User: The target is a DUF4326 domain-containing protein from Phaeodactylibacter sp., possibly just one domain of it. The binder is a nanobody.

Target sequence: MPKRIHRKTRYTKLPEGAVLVTRGSRWGNPFRLVEHGGEYTREESIRLYREYIIKKIREEPERYDLSLLRGKDLACSCKLEELCHGDVLLELANGPAFA

Starting nanobody: QVQLQESGGGLVQSGGSLRLSCAASRNIIFPYLMGWYRQAPGNQRELVASIDTFGRANYVDSVKGRFTISRDIAENTVYLQMNSLNPEDTAVYYCKGRSFLRGRMHDYWGKGTQVTVSS

The two are predicted to dock like this:
């Protein structure tokens, strides 16, 4: 099952096939947390990111192609015990349809 | 935990219309897939319509052209506009939501709302 990977530093070697969803990538979360110098709580950031990334996927489907993420582990800087934008991406890319 | 609340059911004459609503509780876990099921007496619960976060809808053949599912992402609400109703549409209609968190599927059901179509 695809999962989040915690990337401690930019030098951390990723497992083969993992995709970076950090701030420098197209999948990054622009709604920065207060603990990282931004203005958003974690809940606000994730809620805003969901609306934002859905809009990006609709408007630029070639650039924001969820098939690039389907079945892949996603690497970000967030702690694994905390929810983050990577969990939104995992859901959108891998969520099963109704039977 | 996501909670779903249906509204809009009732009694309507054949040929009439109803609009069902399903409000999902606002939380960090947001169902990426929402839909409507119905269960008539003596039958199994069946899918009627579904809609994803991108607005892509699916319908069973028996309701195509008559029912329209729509979604307000900001308000976590899903609607089912039911037109040209006939007695065979009589059932309890259930809202369903699905989340998929860290490889685990979670399904959420509403309590249901009765729709009765008189001849």
């Amino acid at each position: 099952m695809p999962k989040r990977i915690h990337r401690k530093t930019r030098y951390t070697k990723l497992p083969e096939g993992a995709v970076l969803v950090t701030r420098g990538s197209r999948w990054g979360n622009p709604f920065r947390l207060v603990e990282h110098g931004g203005e958003y709580t974690r809940e606000e950031s994730i809620r805003l990111y969901r609306e934002y990334i859905i809009k990006k996927i609709r408007e630029e489907p070639e650039r924001y192609d969820l098939s690039l993420l389907r079945g892949k582990d996603l690497a970000c800087s967030c702690k694994l015990e905390e929810l983050c934008h990577g969990d939104v991406l995992l859901e959108l890319a891998n969520g099963p349809a109704f039977a | 935990q996501v909670q779903l609340q249906e509204s809009g059911g009732g009694l309507v004459q054949s040929g009439g219309s109803l609009r069902l609503s399903c409000a999902a509780s606002r939380n960090i876990i947001f169902p990426y897939l929402m839909g409507w099921y119905r269960q008539a007496p003596g039958n199994q619960r069946e899918l009627v319509a579904s809609i994803d976060t991108f607005g892509r809808a699916n319908y069973v053949d028996s309701v195509k052209g008559r029912f329209t599912i729509s979604r307000d992402i900001a308000e976590n609400t899903v609607y089912l506009q039911m037109n040209s109703l006939n007695p065979e549409d009589t059932a309890v209609y259930y809202c369903k939501g699905r989340s998929f968190l860290r490889g685990r599927m979670h399904d959420y059901w509403g309590k249901g709302t009765q729709v009765t179509v008189s001849s």

What is the site like?

Expert: It spans helical stretches of the target around R50 to R58 and D87 to N94, nearby loops, and the tail containing P96, A97 and F98. Numbering is sequential along each chain, with no antibody scheme. Nothing here is measured: all structures and outcomes come from computational prediction.

User: Following F30->R, Y32->K and R98->N, how does binding compare with the start?

Expert: It is predicted to be far worse, with no reliable placement on the target. Originally, binder F30 rests on target R50, while binder Y32 and R98 hydrogen-bond to the backbone of the target's tail. Losing those bonds and putting a positive charge beside R50 could both contribute.

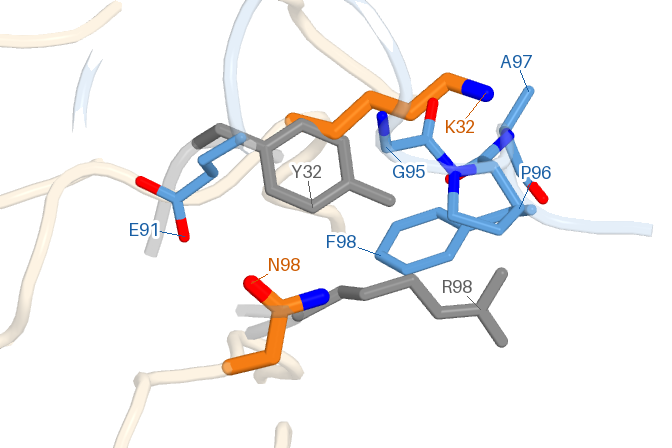
Y32->K and R98->N overlaid on the earlier pose near target E91 and G95 to F98, with old side chains gray, new ones orange and target residues blue. Here and below, any dashes link polar atoms that lie close in one sampled model; some don't hold up in repeat predictions, and the text doesn't count them.

User: Would you expect P31->F and L33->I to loosen the hold?

Expert: Yes, the predicted hold loosens sharply, and no convincing complex forms. In CDR1, P31 has no stable contact, while L33 lies against target A97 and F98. The loop's shape may change, but the contacts don't settle the cause.

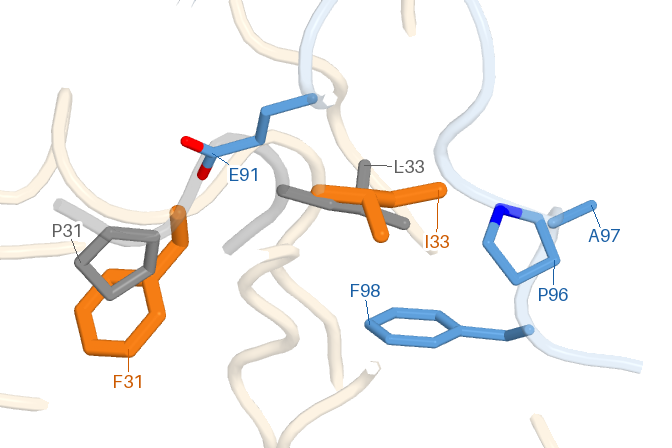
P31->F and L33->I near target E91, P96, A97 and F98.

User: Would T53->V, G55->E, S99->R and F100->L hurt the grip?

Expert: No, they greatly improve the predicted grip, and this variant becomes the working design. Binder G55 and S99 only graze the target, whereas E55 forms a salt bridge with target R58, and R99 forms one with target E91 despite the nearby positive R50. Binder V53 still touches target I54, and L100 keeps the backbone hydrogen bond to E91. The new charge pairs are a plausible explanation, though no mutation is tested alone.

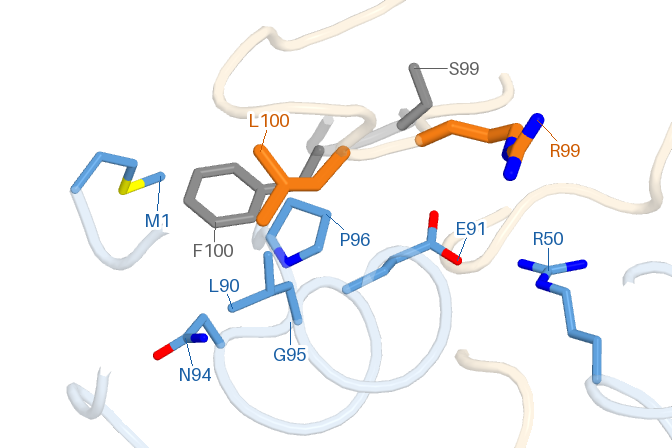
F100->L and S99->R near target M1, R50, E91 and P96.

User: How does a variant with F30->L and V53->G compare?

Expert: Its predicted binding is much weaker. Binder F30 lies across target R50, E51 and I54 and hydrogen-bonds to R50 through its backbone, while leucine scarcely reaches R50. Glycine gives up most of valine's contact with target I54. Both changes uncover the same helix, which probably costs the binder.

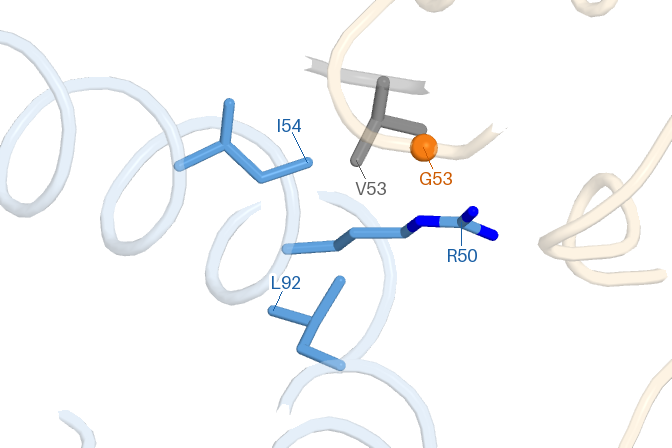
V53->G near target R50, I54 and L92.

User: Should Y32->M, L33->V, S50->T and L100->Q loosen the hold?

Expert: Yes, severely in the prediction, which finds no dependable pose. In the working design, binder Y32 and L100 both cover target E91 and P96, while binder L33 and S50 touch target F98. Removing a ring, shortening a side chain and adding a polar amide may together spoil this packing.

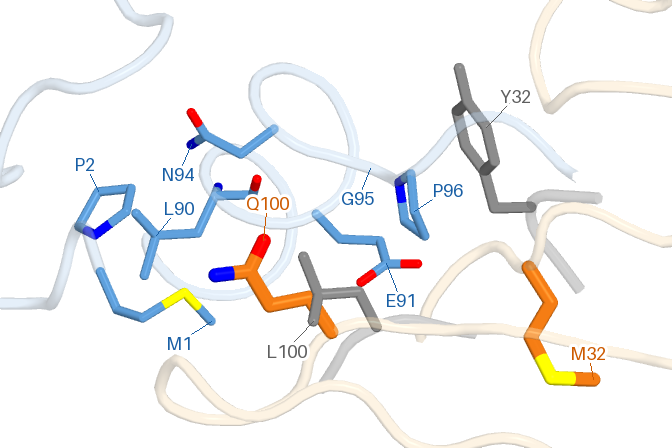
L100->Q and Y32->M near target M1, E91, G95 and P96.

User: Would F30->Y, R98->S, R102->Q and G103->A hurt the grip?

Expert: Yes, binding is expected to weaken. Binder Y30 keeps most of phenylalanine's contacts, and A103 settles against target M1. However, serine loses arginine's contact with target F98 and its hydrogen bond to the A97 backbone, and glutamine loses the bond to the target's L80 backbone. The long arginines seem to reach partners that shorter side chains miss.

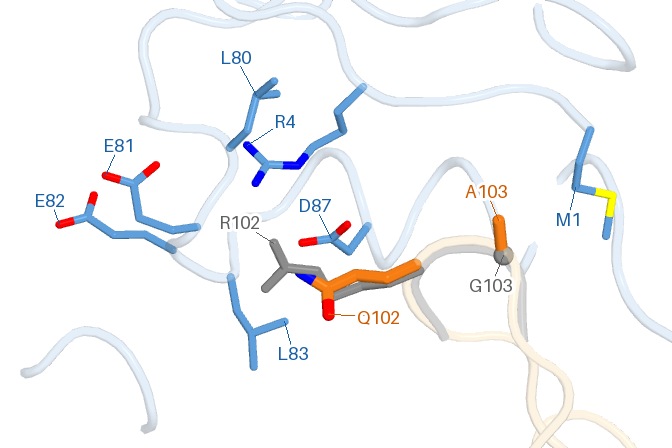
R102->Q and G103->A near target M1, R4, L80 to L83 and D87.

User: Following P31->F, L33->I and K96->I, how does the binder compare?

Expert: It is predicted to bind better, so these mutations join the working design. Binder F31 only brushes target R50, as proline does, and I33 still meets target A97 and F98. Binder I96 puts an uncharged hydrocarbon against target F98, which may suit the ring better than lysine. The E55 salt bridge drops out here. The first two mutations fare badly on the starting design, so context matters, but either K96->I or the previously adopted changes could account for the difference.

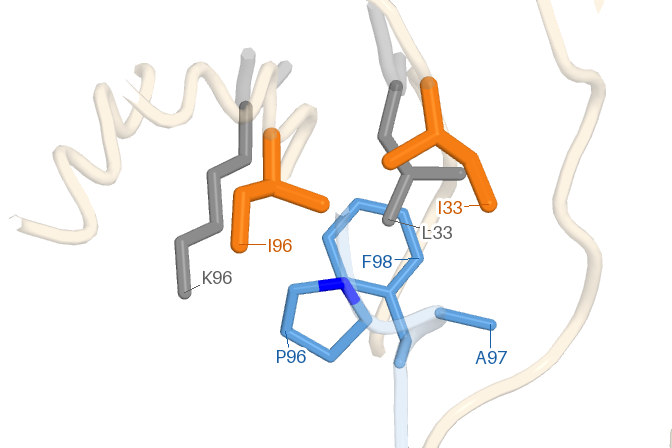
L33->I and K96->I near target P96, A97 and F98.

User: Do you expect I29->W, F54->M and L100->R to loosen the hold?

Expert: Yes, the modelled hold is far looser. Binder W29 adds contact with target I54, but M54 keeps only I57 from phenylalanine's patch of target I54, I57, R58 and L66. Binder R100 stays on target E91 while leaving M1, N94 and G95, and binder R102 loses its hydrogen bonds to the target backbone. Disruption along CDR3 may be the main cost.

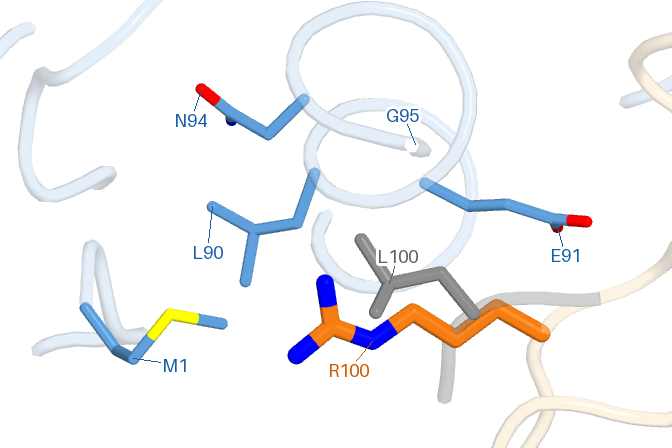
L100->R near target M1, E91, N94 and G95.

User: Would the I29->L and R98->P variant hurt the grip?

Expert: Yes, predicted binding falls steeply. Binder L29 retains the backbone bond to target R50 but loses isoleucine's contact with E51. Proline still touches target F98 but cannot donate arginine's hydrogen bond to A97. It may also bend CDR3, since binder L100 stops packing against target E91 and N94.

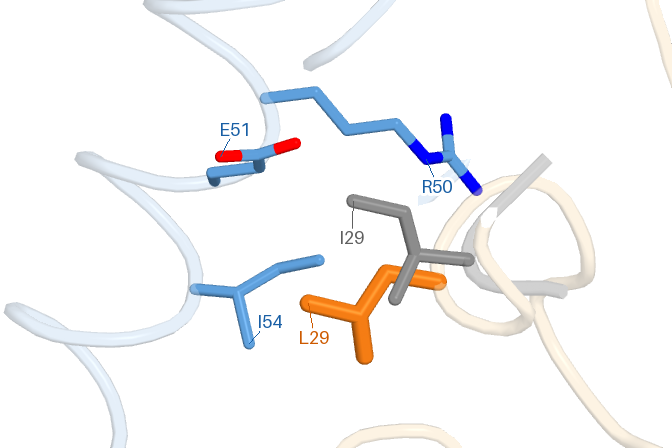
I29->L near target R50, E51 and I54.

User: Where do F31->W, Y32->R, I96->W and R98->D leave the binder?

Expert: Far behind the working design in predicted binding, with no trustworthy pose. Binder F31 has little contact to lose, but Y32 and R98 both bond to the backbone of the target's tail, and aspartate cannot stand in as a donor. Tryptophan may also crowd the space where binder I96 meets target F98.

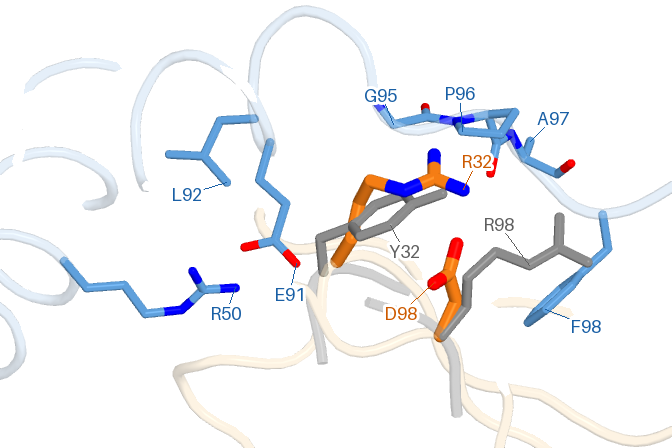
Y32->R and R98->D overlaid on the earlier pose near target E91 and G95 to F98.

User: Would Y32->K, G35->N, I96->G and R102->W loosen the hold?

Expert: Yes, drastically by prediction, leaving the docking unresolved. The variant removes the tyrosine over target G95 and P96, the isoleucine against target F98, and the arginine paired with target D87. It also adds bulk at binder G35, just beside F98. Any of these could matter.

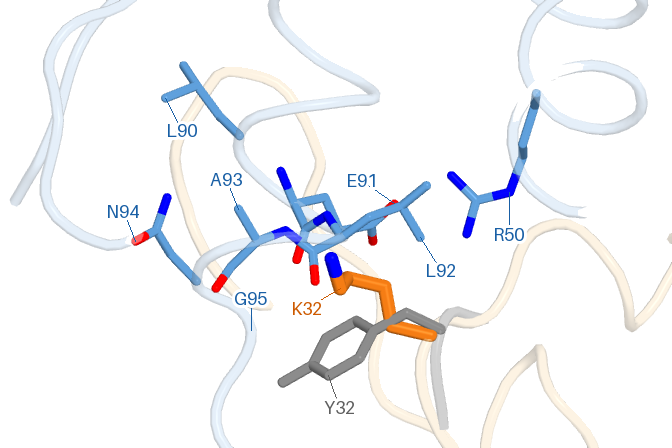
Y32->K overlaid on the earlier pose near target R50 and L90 to G95.

User: Would F54->L and M105->L hurt the grip?

Expert: No, the computed grip improves, and both enter the working design. The contacts don't explain why. Binder L54 touches only target I57, a smaller footprint than phenylalanine's, L105 rests on target P96 as methionine does, and binder R102 loses its salt bridge with target D87. So shrinking binder position 54 need not be harmful.

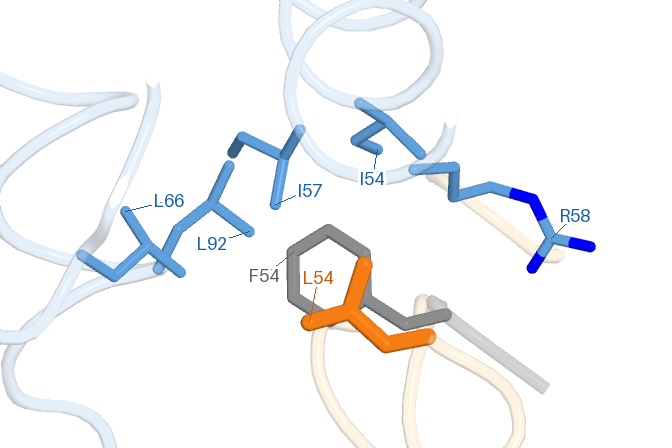
F54->L near target I54, I57, R58, L66 and L92.

User: Following R99->M, R102->P and G103->P, how does binding compare?

Expert: It is predicted to be far worse, and the binder finds no settled position. Methionine cannot form binder R99's salt bridge with target E91, and proline cannot supply R102's hydrogen bonds to the backbone of target L80 and E81. Consecutive prolines probably constrain CDR3 as well.

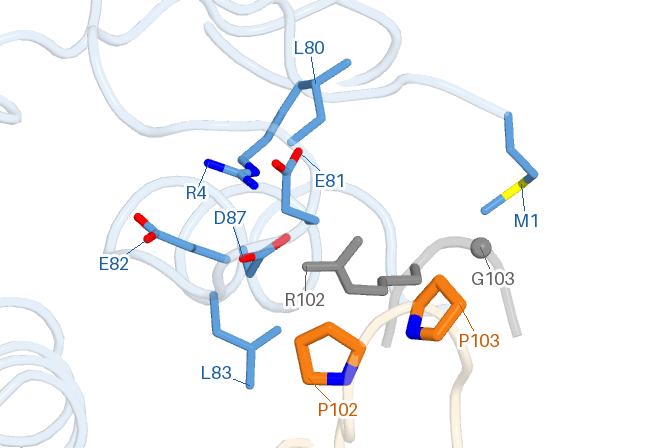
R102->P and G103->P overlaid on the earlier pose near target M1, R4, L80 to L83 and D87.

User: Would you expect F30->G, L100->F and R102->N to loosen the hold?

Expert: Yes, it loosens in the model. Binder G30 keeps the backbone bond to target R50, and F100 trades target M1 for G95 and P96. The clearest loss is at binder position 102, where asparagine makes no lasting contact, probably being too short to reach the target's L80 and E81.

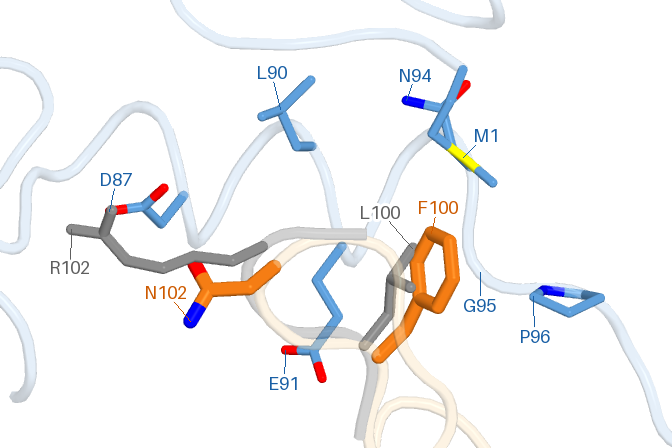
L100->F and R102->N near target M1, D87, E91 and N94 to P96.

User: Would F31->K, Y32->W, R98->G and L105->I hurt the grip?

Expert: Yes, they are predicted to weaken it greatly, with no credible pose. Lysine brings positive charge near target R50, and the other mutations alter residues holding target P96 to F98. Tryptophan lacks tyrosine's hydroxyl, and glycine removes arginine's side chain entirely, so both hydrogen bonds to the tail are at risk.

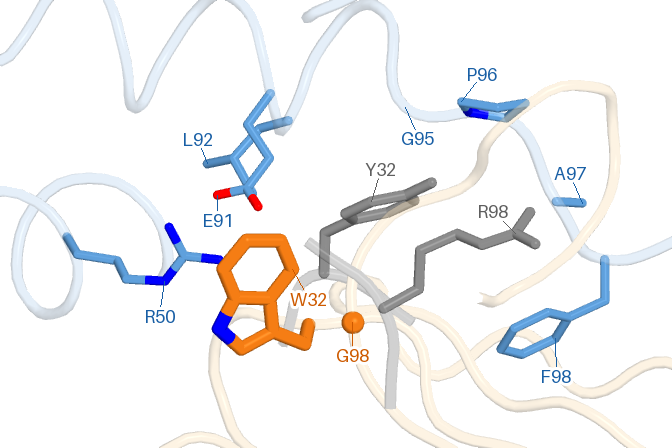
Y32->W and R98->G overlaid on the earlier pose near target E91 and G95 to F98.

User: How does the binder compare following F31->L, Y32->F and L100->W?

Expert: Its predicted binding is much worse. Binder L31 still only skims target R50. F32 stays against target E91 and G95 but loses both the packing and the hydrogen bond at P96, which suggests that tyrosine's hydroxyl matters. Binder W100 leaves target M1 for G95 and P96, and binder F30 loses its backbone bond to R50, so the hydroxyl cannot take all the blame.

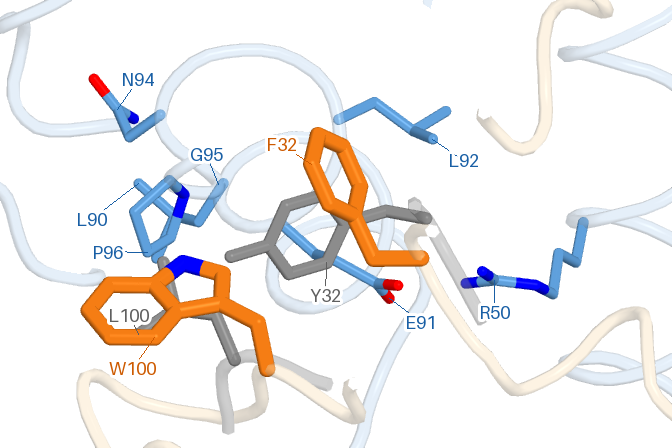
Y32->F and L100->W near target E91, L92 and N94 to P96.

User: Which design is best overall?

Expert: The one carrying P31->F, L33->I, T53->V, F54->L, G55->E, K96->I, S99->R, F100->L and M105->L. It is predicted to bind far better than the start, with a confidently modelled interface that includes the salt bridge from binder E55 to target R58.

Final sequence: QVQLQESGGGLVQSGGSLRLSCAASRNIIFFYIMGWYRQAPGNQRELVASIDVLERANYVDSVKGRFTISRDIAENTVYLQMNSLNPEDTAVYYCIGRRLLRGRLHDYWGKGTQVTVSS

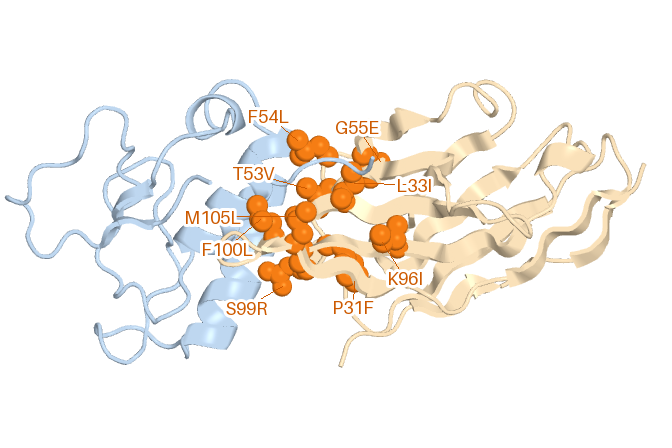
The whole final complex, with the target pale blue, the binder pale orange and side chains that differ from the start as orange spheres.

User: What does this target want from a binder?

Expert: The predictions favor enclosing the target's tail. Binder I33, I96, S50 and framework Y37 and L47 surround target F98, while L105 meets P96. Binder Y32 and R98 add hydrogen bonds to the tail's backbone, and every variant replacing either fares worse.

On the helices, they favor complementary charges, with binder E55 facing target R58 and R99 facing E91, alongside compact nonpolar side chains at binder positions 53, 54 and 100. Binder I29 and F30 hold target R50 through their backbones, and R102 needs length and hydrogen-bond donors to reach the target's L80 loop.

They argue against shortening the CDR3 arginines, adding prolines to that loop, or making binder position 100 polar or bulkier. Since the mutations all come in groups, these preferences are inferences, and each may depend on the surrounding sequence.